The binder covers a broad surface on a GFA family protein from Pseudomonadota: several strands bearing greasy side chains, a cysteine-rich corner, and loops that each offer an aromatic ring. All structures and outcomes here are computed rather than measured, with the effect of each sequence change inferred from how the modelled interface holds up.

The target sequence: MAAIEKWKGRCACGAVHYESTEKPSLSFHCQCRQCQRATGNGHASLFVVSKNSTTVIGEMAFYDQKADSGNTVSRGFCPNCGSPMINRATAYPDHLVVNTATLDDPSIFGPSNVLFTESSQPWDHIDLKLK

The starting design, an 82-residue minibinder: GNKHYSEAEMEVILEQMADIVVAILNMMEPGVTDAQMERAAAQMFPQLMEHRGLDGASEEDRRRYRRRLIELVLEKWRELRQ

The two are predicted to dock like this:
């Protein structure tokens, strides 16, 4: 059966990797300023998977940021090479938000949405995959 | 998919979708306006439906569910900001 796609990836050095057995519930690009700063790019490219369907191997480090509400947003990265990888939040505890650039085969990424386009940089052009 | 749910079940599903939208957008851009939330919810709606096997829903049902999702998202977003 071809129902399960290969949603697995790694950091640049290979010390941390992951595998998800379910296809993502969401995928998108985001051009907001926070995504620009967090990735060092003009946008983030992200997909969302269930935590219960995803195995992380190796030791990922997290930078935690507490909101006034008491919720925490955590940005995960490889402590050996610095690759940003997986994000999580206490407000959304059953899911992981993954940077697509970490995929072993990034060509399986094909989102139809770009969020926060009003914050786009003039040097960053995104061509959406046409159906 | 073309799954069928009761109206009560659909309300629960739409509530779960709204929680997802709010959580993701709050994680990415904490200062999201109501207009930005509405636009993002509408953009995410087709994928949320497809993930639940609802991509075969009628056009009338899609319009009803999309409108309800946006209502729920704005309600939850306003509560979060209080």

The binder's first helix runs from target Tyr92 toward target Phe28, Cys30 and Cys35. Its second lies along target Leu26 and the stretch from Asn113 to Glu118. Each round makes substitutions in the binder and compares the result with the reference, the best design so far.

Round 1 tries Met28→Thr + Gln47→Thr, and the variant ranks far lower than the reference for predicted binding. The binder's Met28, in the first helix, reaches into a pocket lined by target Phe28, Cys30, Cys35 and Leu46. Short threonine touches only the cysteines. In the second helix, Thr47 trades a hydrogen bond to the backbone of target Ser27 for one to Ser112. An underfilled pocket is a plausible cause, though either substitution could contribute.

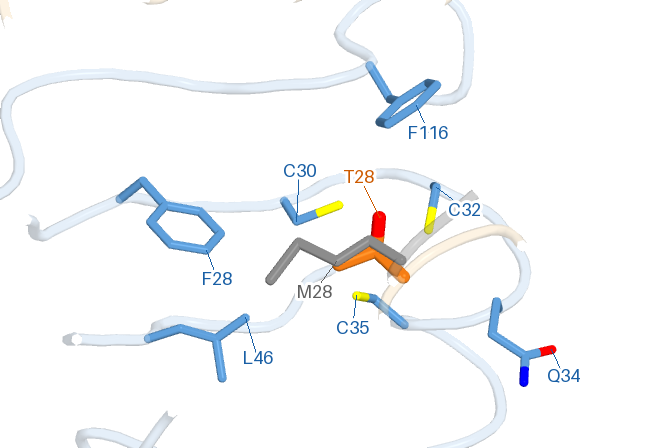
Met28→Thr near target Phe28, Cys30, Cys35 and Leu46, with the old side chain gray, the new one orange and target residues blue. These views use one predicted model apiece and draw its polar contacts as dashes; the text follows the consensus of the predictions, so the two can differ.

For round 2, Ala23→Gln + Met28→Ile, we'd expect binding on par with the reference's. Isoleucine keeps the contacts with target Phe28, Cys35 and Leu46, suggesting that another sizeable hydrophobic residue can serve. Gln23, in the first helix, adds hydrogen bonds to target Tyr92 and His95 with no net gain.

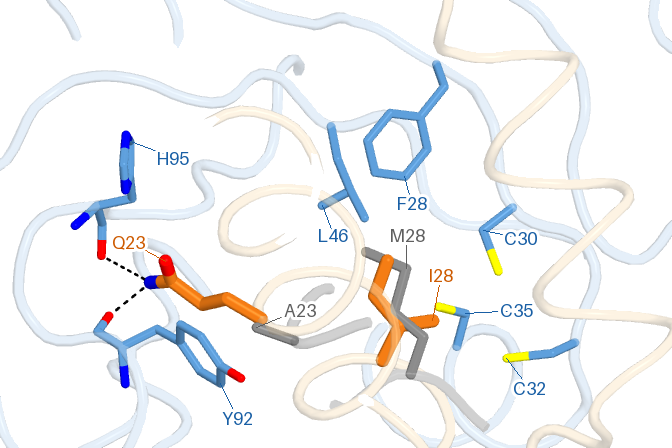
Ala23→Gln and Met28→Ile with target Phe28, Leu46, Tyr92 and His95.

Round 3, Met27→Arg + Glu29→Arg, seems not to matter for predicted binding. Arg27 exchanges methionine's packing on target Val73, Arg88, Ala89 and Val97 for Asn87 alone, while Arg29, in the loop after the first helix, lets go of target Cys32 and Phe116. The contacts don't explain why such losses cost so little.

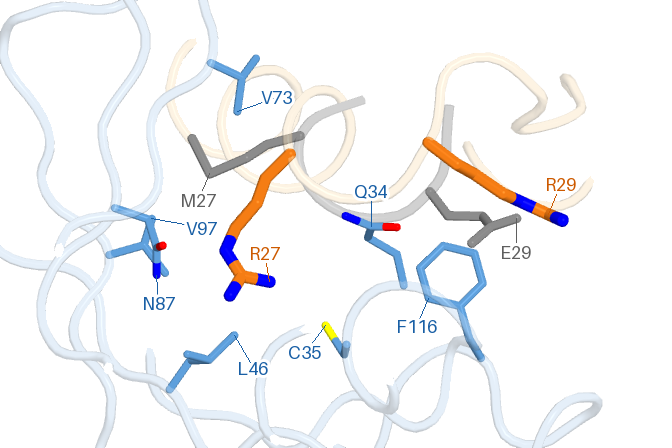
Met27→Arg and Glu29→Arg with target Val73, Asn87, Val97 and Phe116.

In round 4, the binder carrying Ile20→Val + Leu25→Ala is computed to bind comparably to the reference. Both substitutions shrink side chains in the first helix. Val20 still meets target Tyr92, and although Ala25 only grazes target Phe116, the binder's Ala40 picks up that ring, perhaps compensating.

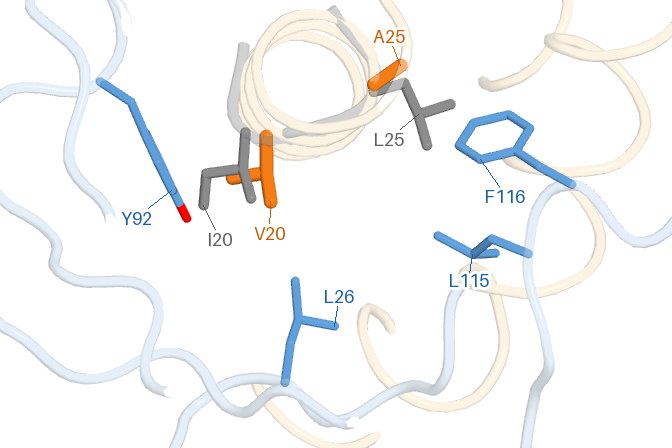
Ile20→Val and Leu25→Ala with target Tyr92 and Phe116.

Round 5 makes a single substitution, Asn26→Leu, which ranks higher for predicted binding and becomes the reference. The asparagine had no stable partner, whereas leucine brushes target Val73, Ala91 and Tyr92. Nearby, the binder's Asp19 and Val22 settle against Tyr92, and its Ile20 moves to target His95. Leucine favors helices and suits nonpolar neighbors, so the gain may come from a better-seated helix as much as from direct contact.

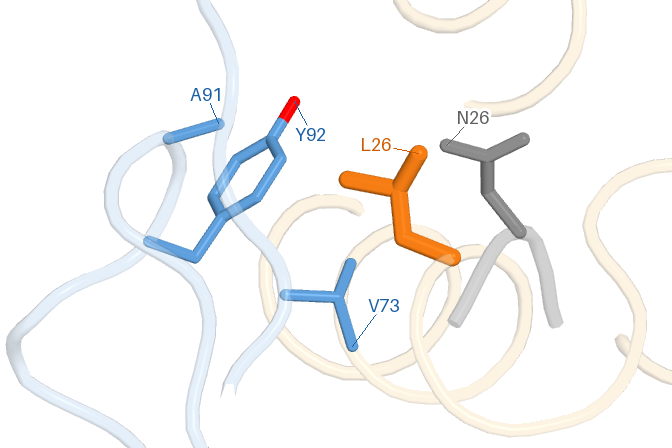
Asn26→Leu with target Val73, Ala91 and Tyr92.

With Ile20→Leu + Met28→Asp + Glu29→Gln in round 6, we'd expect much weaker binding. Leu20 keeps target His95 and adds Leu26, and Gln29 stays on target Phe116. Asp28 loses target Leu46 and sits against Cys30 and Cys35. It is the likeliest culprit, since moving a carboxylate from water into a greasy pocket is costly.

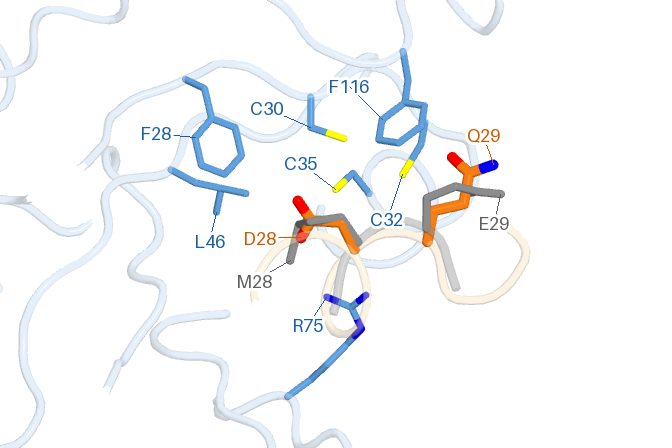
Met28→Asp and Glu29→Gln with target Cys30, Cys35, Leu46 and Phe116.

Round 7, Glu29→Lys + His51→Phe, appears to help predicted binding, and both substitutions carry forward. The histidine, in the second helix, touched only target Ser25, while phenylalanine spreads across Lys23, Pro24 and Ser25. Lys29 adds target Cys32 to its contact with Phe116, and the binder's Met28 regains a backbone hydrogen bond to target Gln34. Broader packing at either site could account for the improvement.

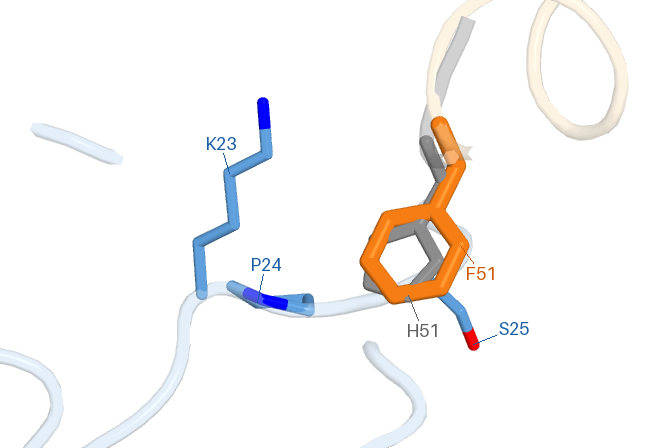
His51→Phe with target Lys23, Pro24 and Ser25.

Round 8 brings Ile24→Val + Leu25→Met + Ala42→Arg, and this binder is computed to bind more favorably, making it the new reference. Val24 keeps target Phe28 but gives up Leu26 and Val48. Met25 stays on target Phe116, and Arg42, in the second helix, has no lasting target contact. Meanwhile the binder's Met28 gains target Phe28 and Cys30 and leaves Cys35. The smaller valine may let the helix settle differently, but the three effects cannot be separated.

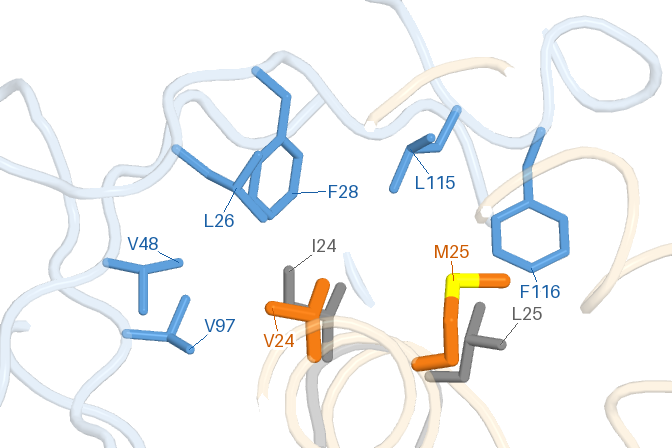
Ile24→Val and Leu25→Met with target Leu26, Phe28, Val48 and Phe116.

In round 9, Met28→Gly + Phe51→Gln ranks far below the reference for predicted binding. Gln51 retains all three of phenylalanine's partners and adds a hydrogen bond to the backbone of target Pro24. Glycine, with no side chain, abandons target Phe28, Cys30 and Leu46. That points toward the emptied pocket, though losing the ring at binder position 51 may also hurt.

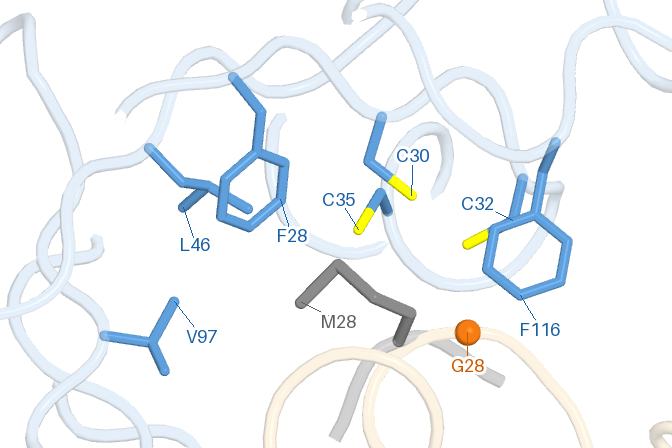
Met28→Gly with target Phe28, Cys30 and Leu46.

For Met28→Leu alone, in round 10, we'd expect binding to match the reference's. Leucine misses target Leu46 but keeps Phe28, Cys30 and the backbone hydrogen bond to Gln34. The pocket apparently needs hydrophobic bulk more than methionine specifically.

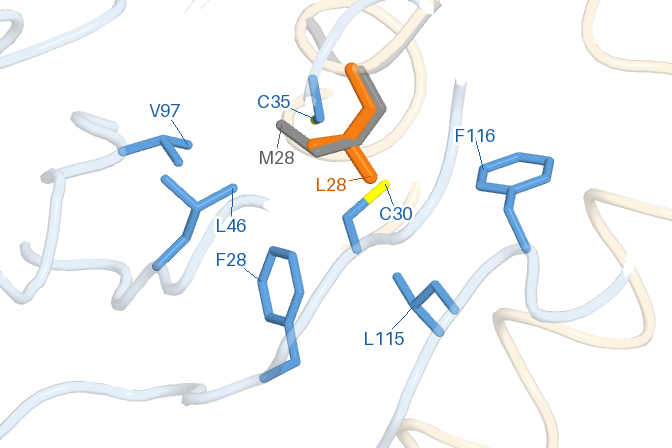
Met28→Leu with target Phe28, Cys30 and Leu46.

Round 11, Leu26→Ser + Val32→Ile + Gln82→Met, makes little difference to predicted binding. Ser26 loosens the contact with target Val73, while Ile32, in the loop, sits more firmly on target Phe116. Met82, at the binder's tail, only skims target Ser69. Gains and losses may cancel, but leucine is evidently not the only workable residue at binder position 26.

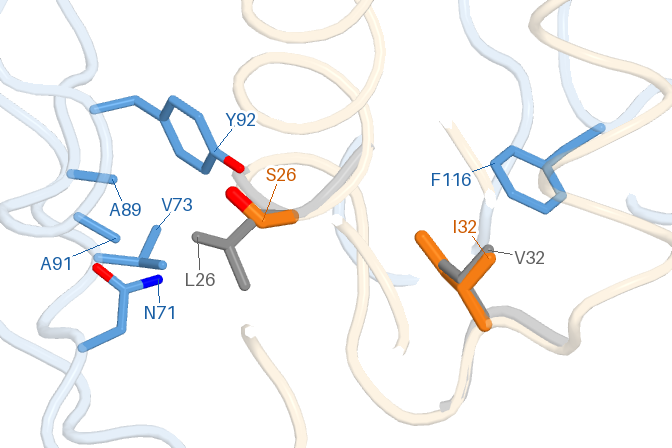
Leu26→Ser and Val32→Ile with target Val73, Ala89 and Phe116.

In round 12, the Gln36→Asn + Lys76→Glu binder is computed to bind about as well as the reference. Asn36, in the second helix, still reaches target Phe116 despite being shorter. Glu76, in the third, turns a glancing contact with target Tyr92 into packing and a hydrogen bond.

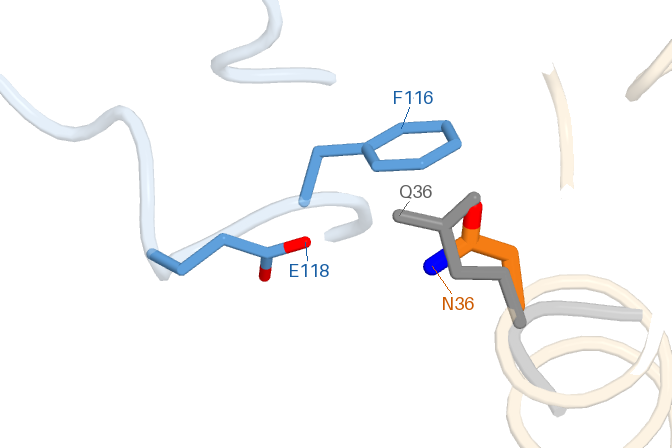
Gln36→Asn with target Phe116 and Glu118.

Round 13 pairs Glu50→Val + Lys76→Glu and ranks level with the reference for predicted binding. Neither residue at binder position 50 engages the target. Glu76 again bonds to target Tyr92 without a net benefit, perhaps because water satisfies these polar groups equally well.

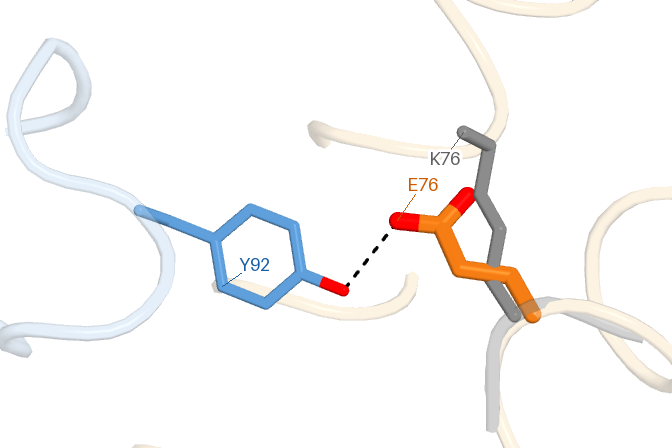
Lys76→Glu with target Tyr92.

For round 14, Asp19→Glu + Ile20→Val + Leu48→Asn, we'd expect far weaker binding. Glu19 adds target His95, and Val20 swaps His95 for Val48. Asn48 loses leucine's hold on target Leu26, and the binder's Met28 slips off target Phe28 and Cys30. Since Val20 was tolerated in round 4, suspicion falls mainly on the polar residue replacing a hydrophobic one in the second helix.

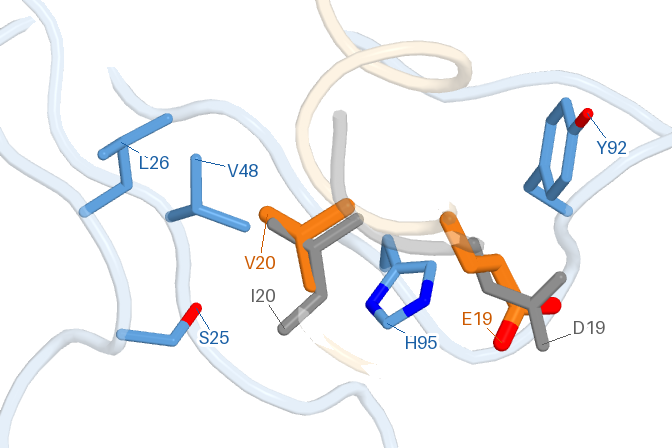
Asp19→Glu and Ile20→Val with target Leu26, Val48, Tyr92 and His95.

Round 15, Ala23→Leu + Leu26→Ile + Lys29→Leu, seems to hurt predicted binding. Leu23 adds target Val97, Ile26 moves from target Val73 to Tyr92, and Leu29 loses target Cys32. The binder's Met28 also loses target Phe28 and its bond to Gln34, hinting that these substitutions together nudge the helix out of place.

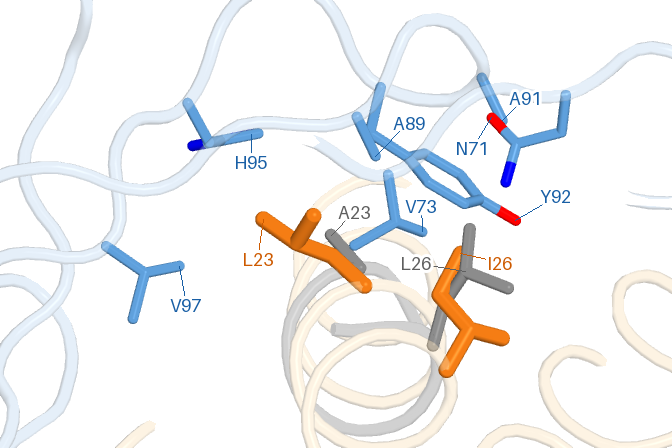
Ala23→Leu and Leu26→Ile with target Val73, Tyr92, His95 and Val97.

In round 16, the binder with Met25→Arg + Phe51→Asp is computed to bind much less favorably. Arg25 still lies on target Phe116, but Asp51 retains only target Ser25, and the salt bridge between binder Arg39 and target Glu118 disappears. Both substitutions put charge where hydrophobic packing was, so either could be responsible.

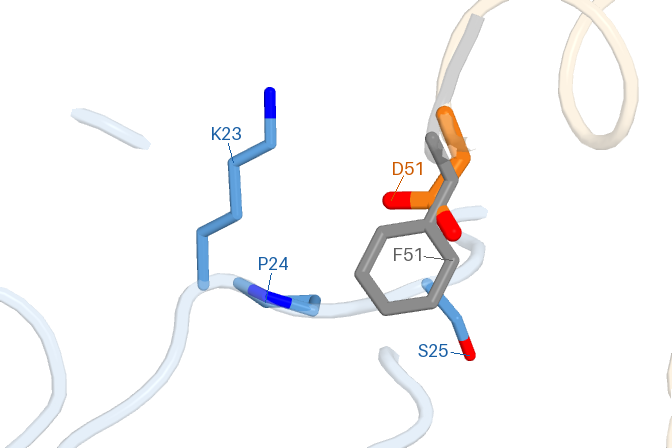
Phe51→Asp with target Lys23, Pro24 and Ser25.

Round 17, Leu26→Glu + Met28→Ser + Phe51→His, ranks lower for predicted binding. Glu26 forms hydrogen bonds to target Ser69, His51 forms one to the backbone of target Lys23, and Ser28 keeps the backbone bond to target Gln34. Yet packing on target Val73, Pro24, Phe28, Cys30 and Leu46 is gone, and the new bonds apparently cannot replace it.

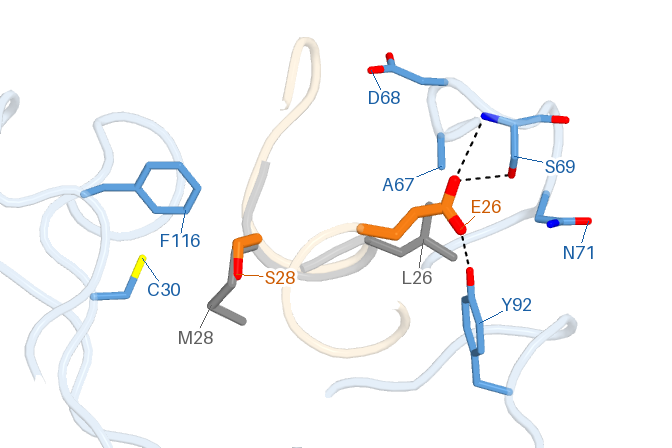
Leu26→Glu and Met28→Ser with target Cys30, Ala67, Ser69 and Phe116.

For round 18, Pro30→Glu + Gln82→Ser, we'd expect essentially unchanged binding. The loop proline only grazed target Gln34, and glutamate finds a hydrogen bond to target Gln65. Ser82, like the glutamine before it, has no steady partner. Both positions look peripheral.

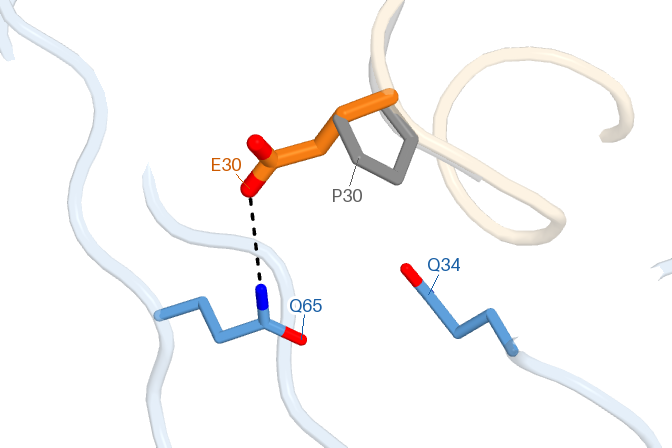
Pro30→Glu with target Gln34 and Gln65.

The best design overall is the one from round 8, carrying Ile24→Val + Leu25→Met + Asn26→Leu + Glu29→Lys + Ala42→Arg + His51→Phe. It is predicted to bind far better than the start, with a confidently modelled interface.

Its sequence: GNKHYSEAEMEVILEQMADIVVAVMLMMKPGVTDAQMERAARQMFPQLMEFRGLDGASEEDRRRYRRRLIELVLEKWRELRQ

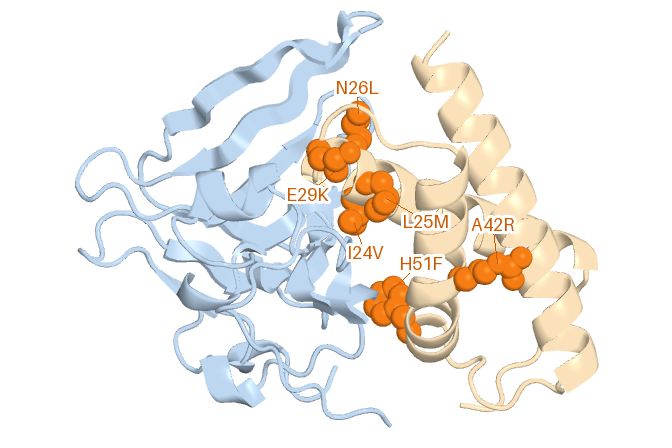
The final complex, with the target pale blue, the binder pale orange and side chains that differ from the start shown as orange spheres.

Above all, the predictions favor a sizeable hydrophobic side chain at binder position 28, in the pocket around target Phe28, Cys30 and Leu46. Methionine, leucine and isoleucine all serve, while every variant with glycine, serine, threonine or aspartate there fares worse, always alongside other substitutions. Leucine at binder position 26, by target Val73, is the one isolated gain. With less certainty, the predictions favor phenylalanine at 51 over target Lys23 to Ser25, leucine at 48 against target Leu26, and the combination of Val24, Met25 and Lys29 around target Phe28 and Phe116.

The best design also keeps its Arg39 salt bridge to target Glu118 and the hydrogen bonds of its Gln43 and Gln47 to the target's strands, though none is tested alone. Extra hydrogen bonds at the rim bring no predicted gain. What to avoid, on this evidence, is an underfilled pocket, or polar and charged side chains in place of the hydrophobic ones at binder positions 28, 48 and 51.